# Reading an antibody interface on a Vibrio N-acetyltransferase

The target was an N-acetyltransferase from Vibrio, possibly a single domain of the full protein. The site spanned helices, strands and loops, with many acidic side chains surrounding a patch of aromatic and aliphatic ones.

Target sequence: MSKTEAENRLTWGEIVNQRIDIRMSCSEDAYDIWQLMCEHADYEGHTLVVSGQLQTLQNQTYPAAIWVVEIDGSIVGYMSLIKQFSTWDMNHYLYLDCLYLRLEVRGKGLGKAMLMKASEFAQERSLSEIQWQTPTSNTNAIGFYHRLGAIDKEKQRFFWNHNEFN

Starting antibody Fv: VH: EVQLVESGGGLVKPGGSLRLSCAASGFSIRYYAMHWVRQAPGKGLEWVSSILRTSSYVYYADSVKGRFTISRDNSGNSLFLQMNSLRVEDTAVYYCARLSGGSYLSGSGNNFVNWGQGTLVTVSS VL: QSVLTQTPSASGTPGQRVTISCSGSRSNIAHSYVYWFQQFPGAAPQLLIYRNSNRASGVPARFSGSKSDTSASLAISGLRSEDEAHYYCAAPDANILGWVFGGGTKVTVL

A model of the two together, with the target as the first chain:
């Protein structure tokens, strides 16, 4: 048995034998969530510069539900869920604003497990649809969402600092 | 066995500079935030600086901002602290530390907090 | 000056219970996990309690941690001579975006 095969088995066995909890966040998770947000932004080529983020997470004064992935007491991922309104449907839907897992725990079904929790959360609130966005360059994530049965629609997202010219 | 070994301490005059190093073994620092904590002779522990897994996120105690720079070399499994414009009140044992982290990588479940043995920095005329 | 406030000393005879308090704020203890470290003379600190109340590997059951609001507590039941050390509380702090430590408590076994 090669060293690489032994190493791959150990990684798989560790996930199978570990306690995994996908749960609503609490205020004490704030420092861990903040660190994951920093990692997530960096993965997407950004740096978080908004002051007071950690205080906002601690106080839970944001209009979203943040869920965490906990493996053996360590927070290794998060997702944020926002109830949104569609004027054409005159009804609400769930918007998945963020979904992030640390690289070392990907490819092990946790992303699907998080989306199943988002589905349960939506069902409990009588929301029949979940919508989200991903960069067009993220072909691995797009492939995963298609296998899940999600349908994509191409759109441009515009950012306008309209107050700078008034 | 997990080890953190600090080096680079010594005697330096006020206004001088030192570069501290911390060599990690038994784990890969790339998965963890890493920290410097100091202890002046006869005093308690004082947080100095942190660097997140993403090296662009660095934080400093007010007492060292603008004078100290934390950095990491993940391929060399090492943490650094560049100390400039040193003052007498910077005299302390400097510890490299992993203060939190994921047991999920090793399956141990308990104790991803580690301290080095420390390196003494003395700032004196 | 330490950001977290600990009494500087505590003492007891063998077999007694000793409690160490750690007082902080809403930016640290109230909304962050609390850690406790034990430090013997001439040695580096060692983890005793993590995430408020969990004992590190090899830490005897006579050590227990708890917190309420902005305060944390470490209790040593059945005090032993080997428990004579300095004890520090610590937590992440949202104002400094880093860690804060208590000033330490020296436990003396009489």
């Amino acid at each position: 048995m090669s060293k690489t095969e032994a190493e791959n088995r150990l990684t798989w066995g560790e996930i199978v034998n570990q306690r995994i909890d996908i749960r609503m966040s609490c205020s004490e998770d704030a420092y861990d969530i903040w660190q994951l947000m920093c990692e997530h932004a960096d993965y997407e080529g950004h740096t978080l510069v908004v002051s007071g983020q950690l205080q906002t997470l601690q106080n839970q004064t944001y209009p979203a539900a943040i869920w965490v992935v906990e493996i053996d007491g360590s927070i290794v991922g998060y997702m944020s869920l926002i109830k949104q309104f569609s004027t054409w449907d005159m009804n609400h839907y769930l918007y998945l604003d963020c979904l992030y897992l640390r690289l070392e725990v990907r490819g092990k079904g946790l992303g699907k497990a998080m989306l199943m929790k988002a589905s349960e959360f939506a069902q409990e609130r009588s929301l029949s649809e979940i919508q989200w966005q991903t960069p067009t360059s993220n072909t691995n994530a797009i492939g995963f969402y298609h296998r899940l049965g999600a349908i994509d629609k191409e759109k441009q997202r515009f950012f306008w600092n309209h107050n700078e010219f008034n | 066995e997990v080890q953190l070994v600090e080096s680079g301490g010594g005697l330096v005059k006020p206004g001088g500079s030192l570069r501290l190093s911390c060599a990690a073994s038994g784990f890969s620092i790339r998965y963890y935030a890493m920290h410097w904590v100091r202890q002046a002779p006869g005093k308690g522990l004082e947080w100095v600086s942190s660097i997140l897994r993403t090296s662009s996120y660095v934080y400093y105690a007010d007492s060292v901002k603008g004078r100290f720079t934390i950095s990491r070399d993940n391929s060399g499994n090492s943490l650094f602290l560049q100390m400039n414009s040193l003052r007498v009140e910077d005299t302390a044992v400097y510890y490299c530390a992993r203060l939190s982290g994921g047991s999920y990588l090793s399956g141990s479940g308990n104790n991803f907090v580690n301290w080095g043995q420390g390196t003494l920095v003395t700032v004196s005329s | 000056q330490s950001v977290l406030t600990q009494t500087p000393s505590a003492s007891g005879t063998p077999g007694q219970r000793v409690t160490i308090s750690c007082s902080g704020s809403r930016s640290n203890i109230a909304h962050s996990y609390v850690y406790w470290f034990q430090q013997f003379p001439g040695a580096a600190p060692q983890l005793l309690i993590y995430r408020n109340s969990n004992r590190a590997s090899g830490v005897p059951a006579r050590f227990s941690g708890s917190k309420s609001d902005t305060s944390a507590s470490l209790a040593i039941s059945g005090l032993r001579s080997e428990d004579e050390a300095h004890y520090y509380c610590a937590a992440p702090d949202a104002n400094i975006l880093g860690w804060v430590f208590g000033g330490g408590t020296k436990v003396t076994v009489l």

Residues are numbered sequentially along each chain, not by an antibody convention. All structures and binding effects here were computed, not measured at the bench. Each design was built on, and compared with, the best so far: the incumbent.

## 1. CDR-H2 and CDR-H3

Heavy-chain Y57W, Y104R and L105T were predicted to bind far worse than the start. Tyr104 had lain against target Ile71, Val76 and Val105 and hydrogen-bonded to Glu104. In the shifted pose, its arginine replacement sat by target Arg23, like charge against like. Thr105 lost the leucine's contact with target Glu104, while Trp57 traded a bond to the target's Leu48 backbone for one to Asp42. Losing the tyrosine's hydrophobic seat plausibly hurt, though no swap was tested alone.

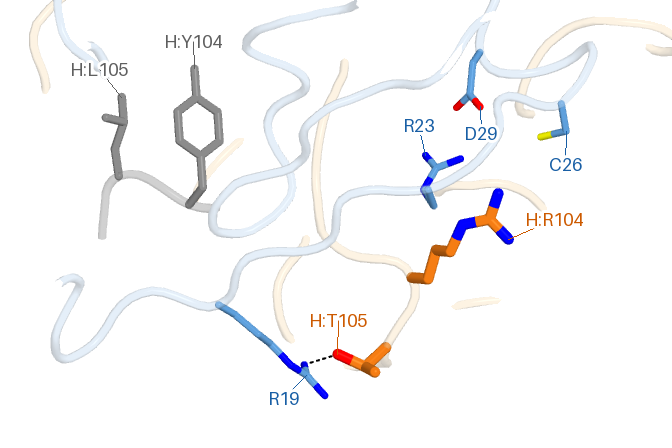
Heavy-chain Y104R and L105T near target Arg19, Arg23, Cys26 and Asp29, with the old binder laid onto the new pose; old side chains are gray, new ones orange and target residues blue. In every panel, a dashed line is a polar contact in that particular model; the discussion ignores those that don't recur across predictions.

## 2. CDR-L1 and CDR-L2

Light-chain S32N, Y33F and R51N came out far behind in the prediction. The model could no longer place the antibody reliably. Ser32 had hydrogen-bonded to target Gln58, Tyr33 had rested against Glu28, and Arg51 had paired with Asp32 and bonded to the Gly73 backbone. Removing a positive charge from this acidic surface was one likely cost.

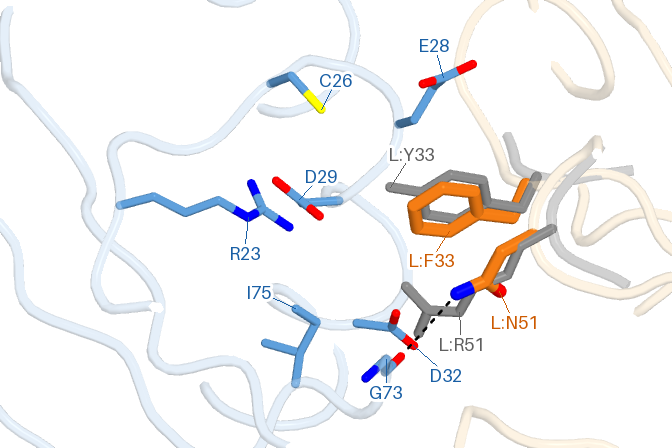
Light-chain R51N and Y33F, with target Glu28, Asp29, Asp32 and Gly73.

## 3. CDR-H2, CDR-H3 and CDR-L3

With heavy-chain Y57K and S103V plus light-chain P92V, the Fv was much less likely to bind, by the model. No dependable pose emerged. Tyr57 had covered target Cys38 and Thr47 while bonding to the backbone, a job a flexible lysine would probably do poorly. Pro92 had met the ring of target Tyr31, whereas Ser103 had only grazed Gln18 and Asp72.

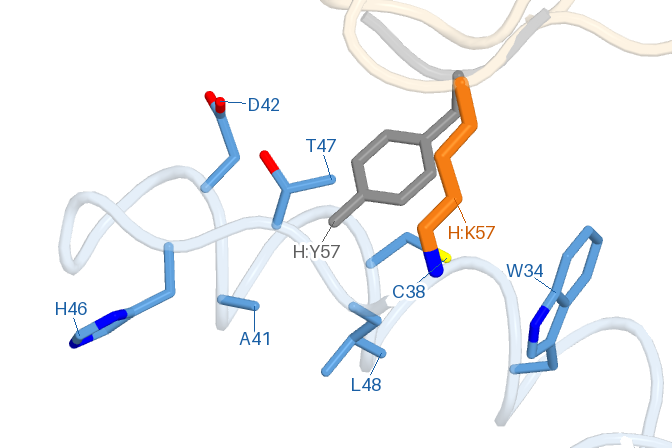
Heavy-chain Y57K laid onto the earlier pose, near target Cys38, Thr47 and Leu48.

## 4. CDR-H3 and CDR-L1

Heavy-chain G101S with light-chain I29V was predicted to bind better and became the incumbent. Gly101 had brushed target Ser74, and the serine extended that light contact to Asp32 and Gly73. Neither residue at light-chain 29 engaged the target steadily. Such small differences hardly explained the gain; an effect on loop shape was possible.

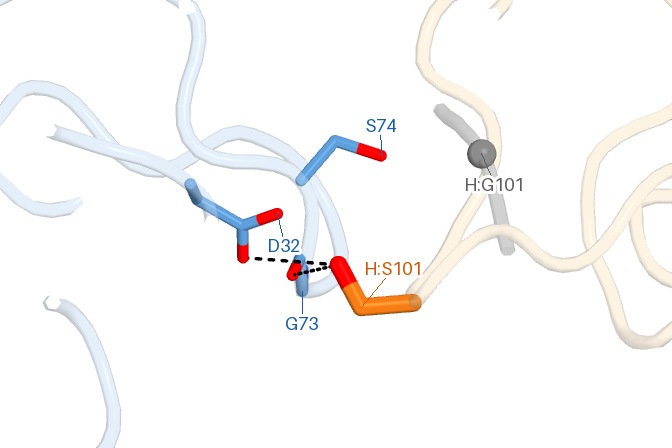
Heavy-chain G101S beside target Asp32, Gly73 and Ser74, with the old binder laid onto the new pose.

## 5. CDR-H3 and CDR-L3

The prediction put heavy-chain G102F with light-chain N95S far behind the incumbent. Gly102 had made a backbone hydrogen bond to target Ser74. Phenylalanine instead lay against Ser74, Ile75, Val76 and Arg102; heavy-chain Ser101 picked up a bond to Ser74, but Tyr104 lost touch with it. The shorter Ser95 gave up the asparagine's bond to target Gln55. The added bulk apparently did not repay what the pair disturbed.

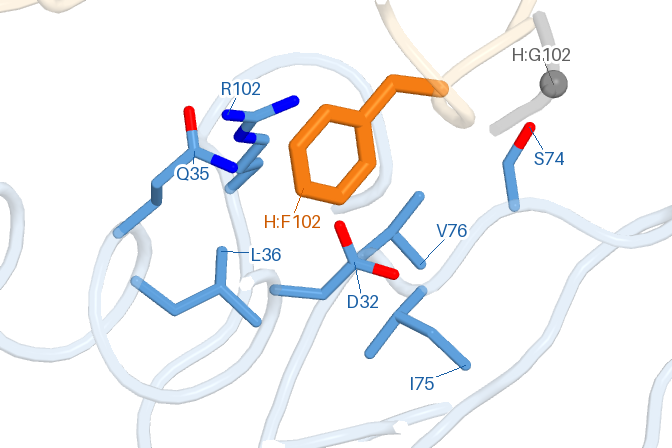
Heavy-chain G102F among target Ser74, Ile75, Val76 and Arg102, with the old binder laid onto the new pose.

## 6. CDR-L1 and CDR-L2

Light-chain S27R, Y33E and N52R were predicted to bind much worse. The docking became uncertain. Ser27 had bonded through its backbone to target Gln58, while Tyr33 and Asn52 had both engaged Glu28. A glutamate there would probably face repulsion, and the two added arginines did not rescue the design.

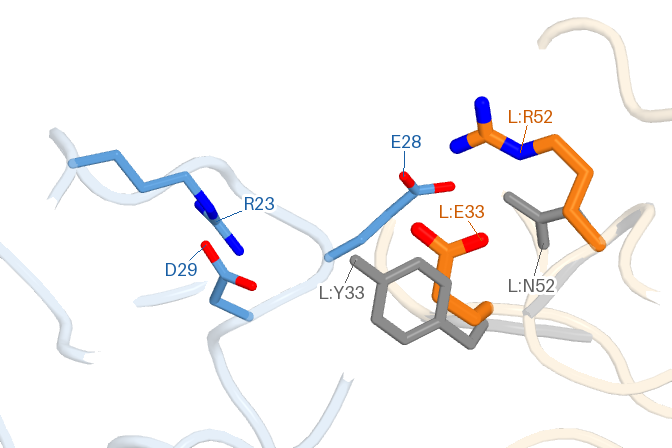
Light-chain Y33E and N52R laid onto the earlier pose, near target Arg23, Glu28 and Asp29.

## 7. CDR-H2 and CDR-H3

By the model, heavy-chain R53N, Y57V and S108E made binding far less likely. The Fv found no convincing placement. Arg53 had bridged target Glu39 and Glu104, despite the nearby Arg102, and neutral asparagine could not supply those salt bridges. Valine lacked the reach with which Tyr57 had bonded to the target's Leu48 backbone. Ser108 had held no steady contact.

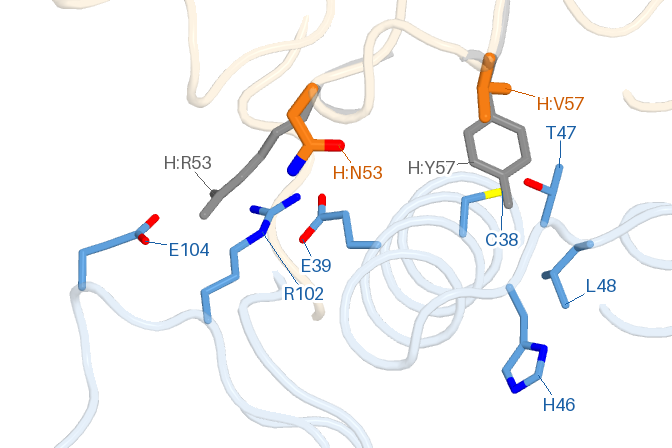
Heavy-chain R53N and Y57V laid onto the earlier pose, near target Cys38, Glu39, Leu48 and Glu104.

## 8. CDR-H3

Heavy-chain S101D and L105R fell far behind in the prediction. The pose was left unresolved, although both original residues had made only glancing contacts: Ser101 near target Asp32, Leu105 near Gln18 and Glu104. Aspartate may have been repelled by Asp32, but the arginine's share could not be separated.

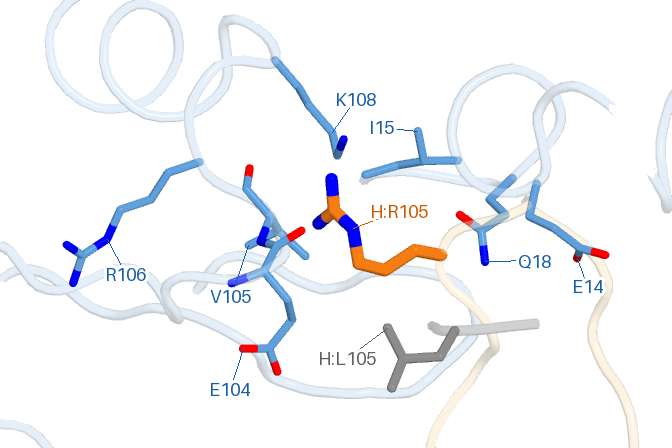
Heavy-chain L105R laid onto the earlier pose, near target Gln18, Glu104, Arg106 and Lys108.

## 9. CDR-H2 and CDR-H3

Heavy-chain T54V, S100G and G109P came out ahead in the prediction, making a new incumbent. Val54 kept the threonine's contact with target Asp42 and added Glu39. Gly100 newly skimmed target Asp32, while position 109 still made no steady contact. Elsewhere, heavy-chain Phe112 settled against target Gly73, and Ser103 lost a backbone bond to Ser74. Glycine and proline may have reshaped CDR-H3, but the gain belonged to the three swaps together.

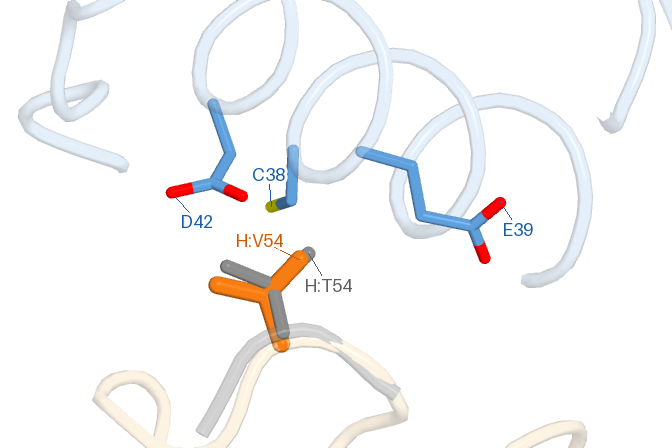
Heavy-chain T54V beside target Cys38, Glu39 and Asp42.

## 10. CDR-H2 and CDR-L3

Heavy-chain R53G with light-chain P92K was predicted to bind far worse. No trustworthy complex resulted. Glycine removed the side chain linking target Glu39 and Glu104, and lysine put a charge where proline had rested against target Tyr31. Either could have been costly.

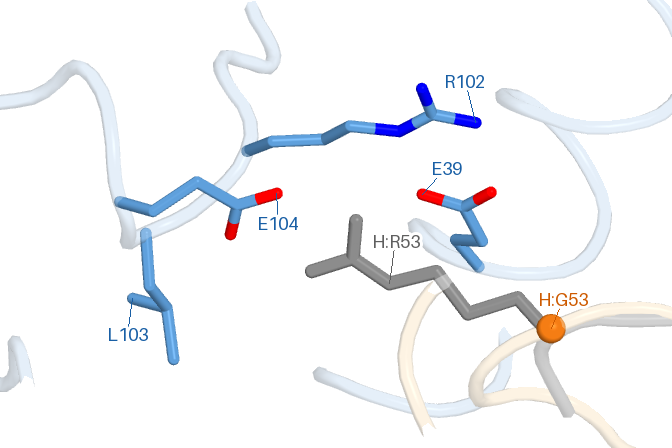
Heavy-chain R53G laid onto the earlier pose, near target Glu39, Arg102 and Glu104.

## 11. CDR-H2 and CDR-L3

Heavy-chain V54W and light-chain L97D left the Fv much less likely to bind, by the model. Trp54 reached the same target residues as valine, Glu39 and Asp42. Leu97 had nestled against target Trp34 and Leu54, but aspartate kept only Trp34. Light-chain Asn95 also lost its bond to target Gln55, though heavy-chain Tyr57 regained one to the Cys38 backbone. A carboxylate on that hydrophobic patch was the more obvious suspect.

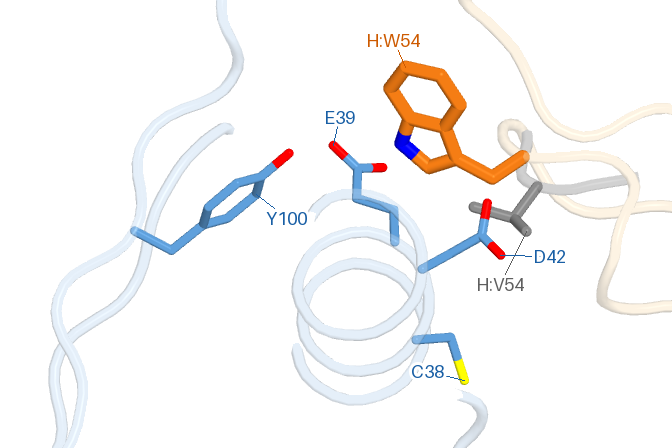
Heavy-chain V54W near target Cys38, Glu39, Asp42 and Tyr100.

## 12. CDR-H1 and CDR-L2

Heavy-chain Y31G with light-chain R51E landed far behind in the prediction. The model could not settle on a pose. Heavy-chain Tyr31 had leaned on target Glu104. In this incumbent, Arg51 paired with target Glu70 and bonded to the Gly73 backbone, close to Arg23. Reversing its charge would presumably turn that salt bridge into a repulsion.

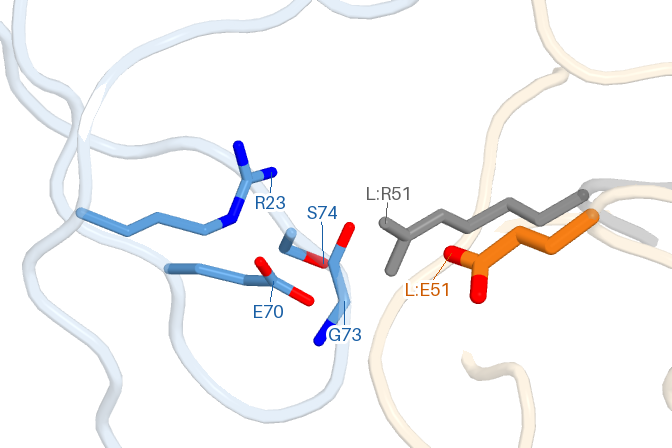
Light-chain R51E laid onto the earlier pose, near target Arg23, Glu70 and Gly73.

## 13. CDR-H3

Heavy-chain S106Y and N110S were predicted to bind worse. Position 106 had no steady partner before or after, and Ser110 lost only the asparagine's faint touch on target Asp72. The contacts offered little explanation.

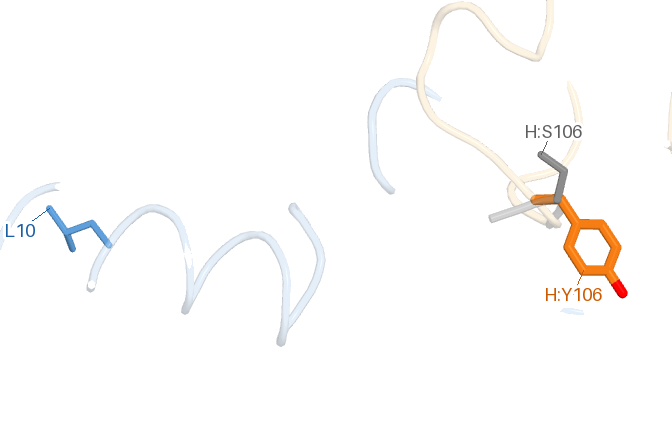
Heavy-chain S106Y, with target Leu10.

## 14. CDR-H2, CDR-L1 and CDR-L3

The model made heavy-chain R53V with light-chain Y33D and W99K far less likely to bind. It gave no reliable docking. Valine could not replace the Arg53 salt bridges. Tyr33, by now hydrogen-bonded to target Asp29, became an acid beside Glu28 and Asp29. Lysine removed the indole with which Trp99 had both contacted and hydrogen-bonded to target Tyr31.

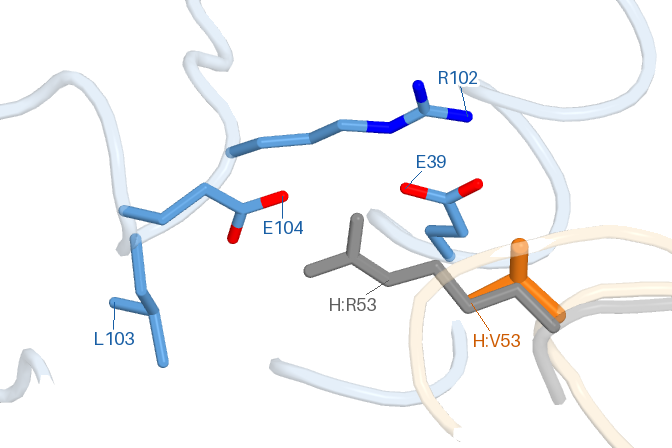
Heavy-chain R53V laid onto the earlier pose, near target Glu39, Arg102 and Glu104.

## 15. CDR-H1 and CDR-L3

Heavy-chain Y31G with light-chain L97G came out behind in the prediction. The glycines kept only faint contact, with target Glu104 and with target Tyr31, Trp34 and Leu54 respectively, so lost packing probably explained the drop. Because a pose survived Y31G here, R51E looked the likelier cause of its loss in design 12.

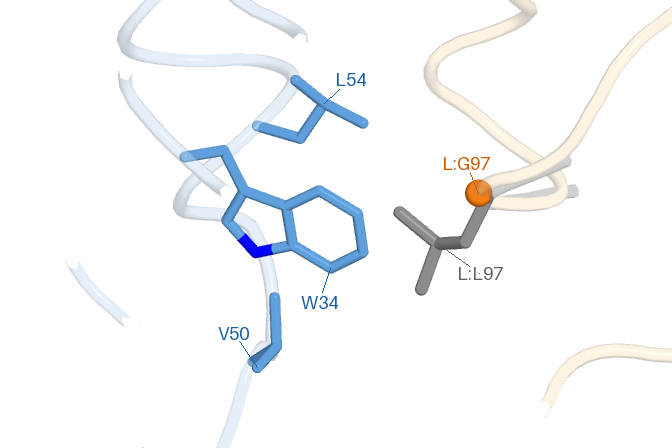
Light-chain L97G beside target Trp34, Val50 and Leu54.

## What the predictions favored

The best was design 9, carrying heavy-chain T54V, S100G, G101S and G109P with light-chain I29V. It was predicted to bind far better than the start, with a confidently modelled interface.

Final sequence: VH: EVQLVESGGGLVKPGGSLRLSCAASGFSIRYYAMHWVRQAPGKGLEWVSSILRVSSYVYYADSVKGRFTISRDNSGNSLFLQMNSLRVEDTAVYYCARLGSGSYLSGSPNNFVNWGQGTLVTVSS VL: QSVLTQTPSASGTPGQRVTISCSGSRSNVAHSYVYWFQQFPGAAPQLLIYRNSNRASGVPARFSGSKSDTSASLAISGLRSEDEAHYYCAAPDANILGWVFGGGTKVTVL

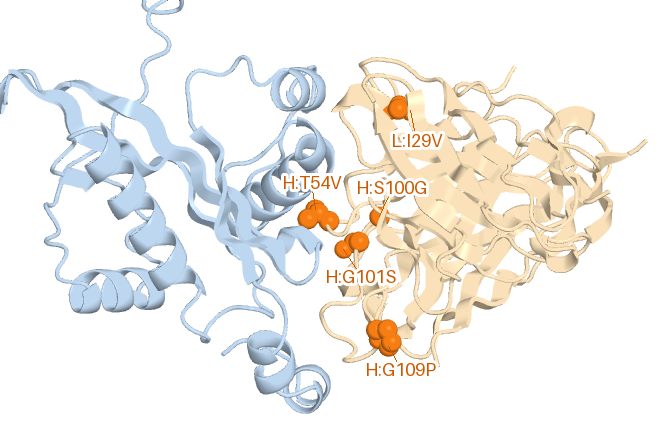
The final complex, with the target pale blue, the binder pale orange and side chains that differ from the start as orange spheres.

Because swaps came in groups, these preferences remained inferences. The predictions favored positive charge at heavy-chain 53, between target Glu39 and Glu104, and at light-chain 51, facing Glu70 or Asp32. They favored aromatics that also hydrogen-bond: heavy-chain Tyr57 by target Cys38 and Leu48, heavy-chain Tyr104 on the patch around Val76, light-chain Tyr33 at Glu28 and Asp29, and light-chain Trp99 at Tyr31. Nonpolar light-chain Pro92 and Leu97 suited target Tyr31, Trp34 and Leu54, with Asn95 bonding to Gln55.

The predicted gains came with modest swaps around these anchors, keeping heavy-chain 54 and 100 to 102 compact. The changes to avoid were acids facing the target's carboxylates, charges on its hydrophobic patches, and bulk or truncation where a side chain already fitted.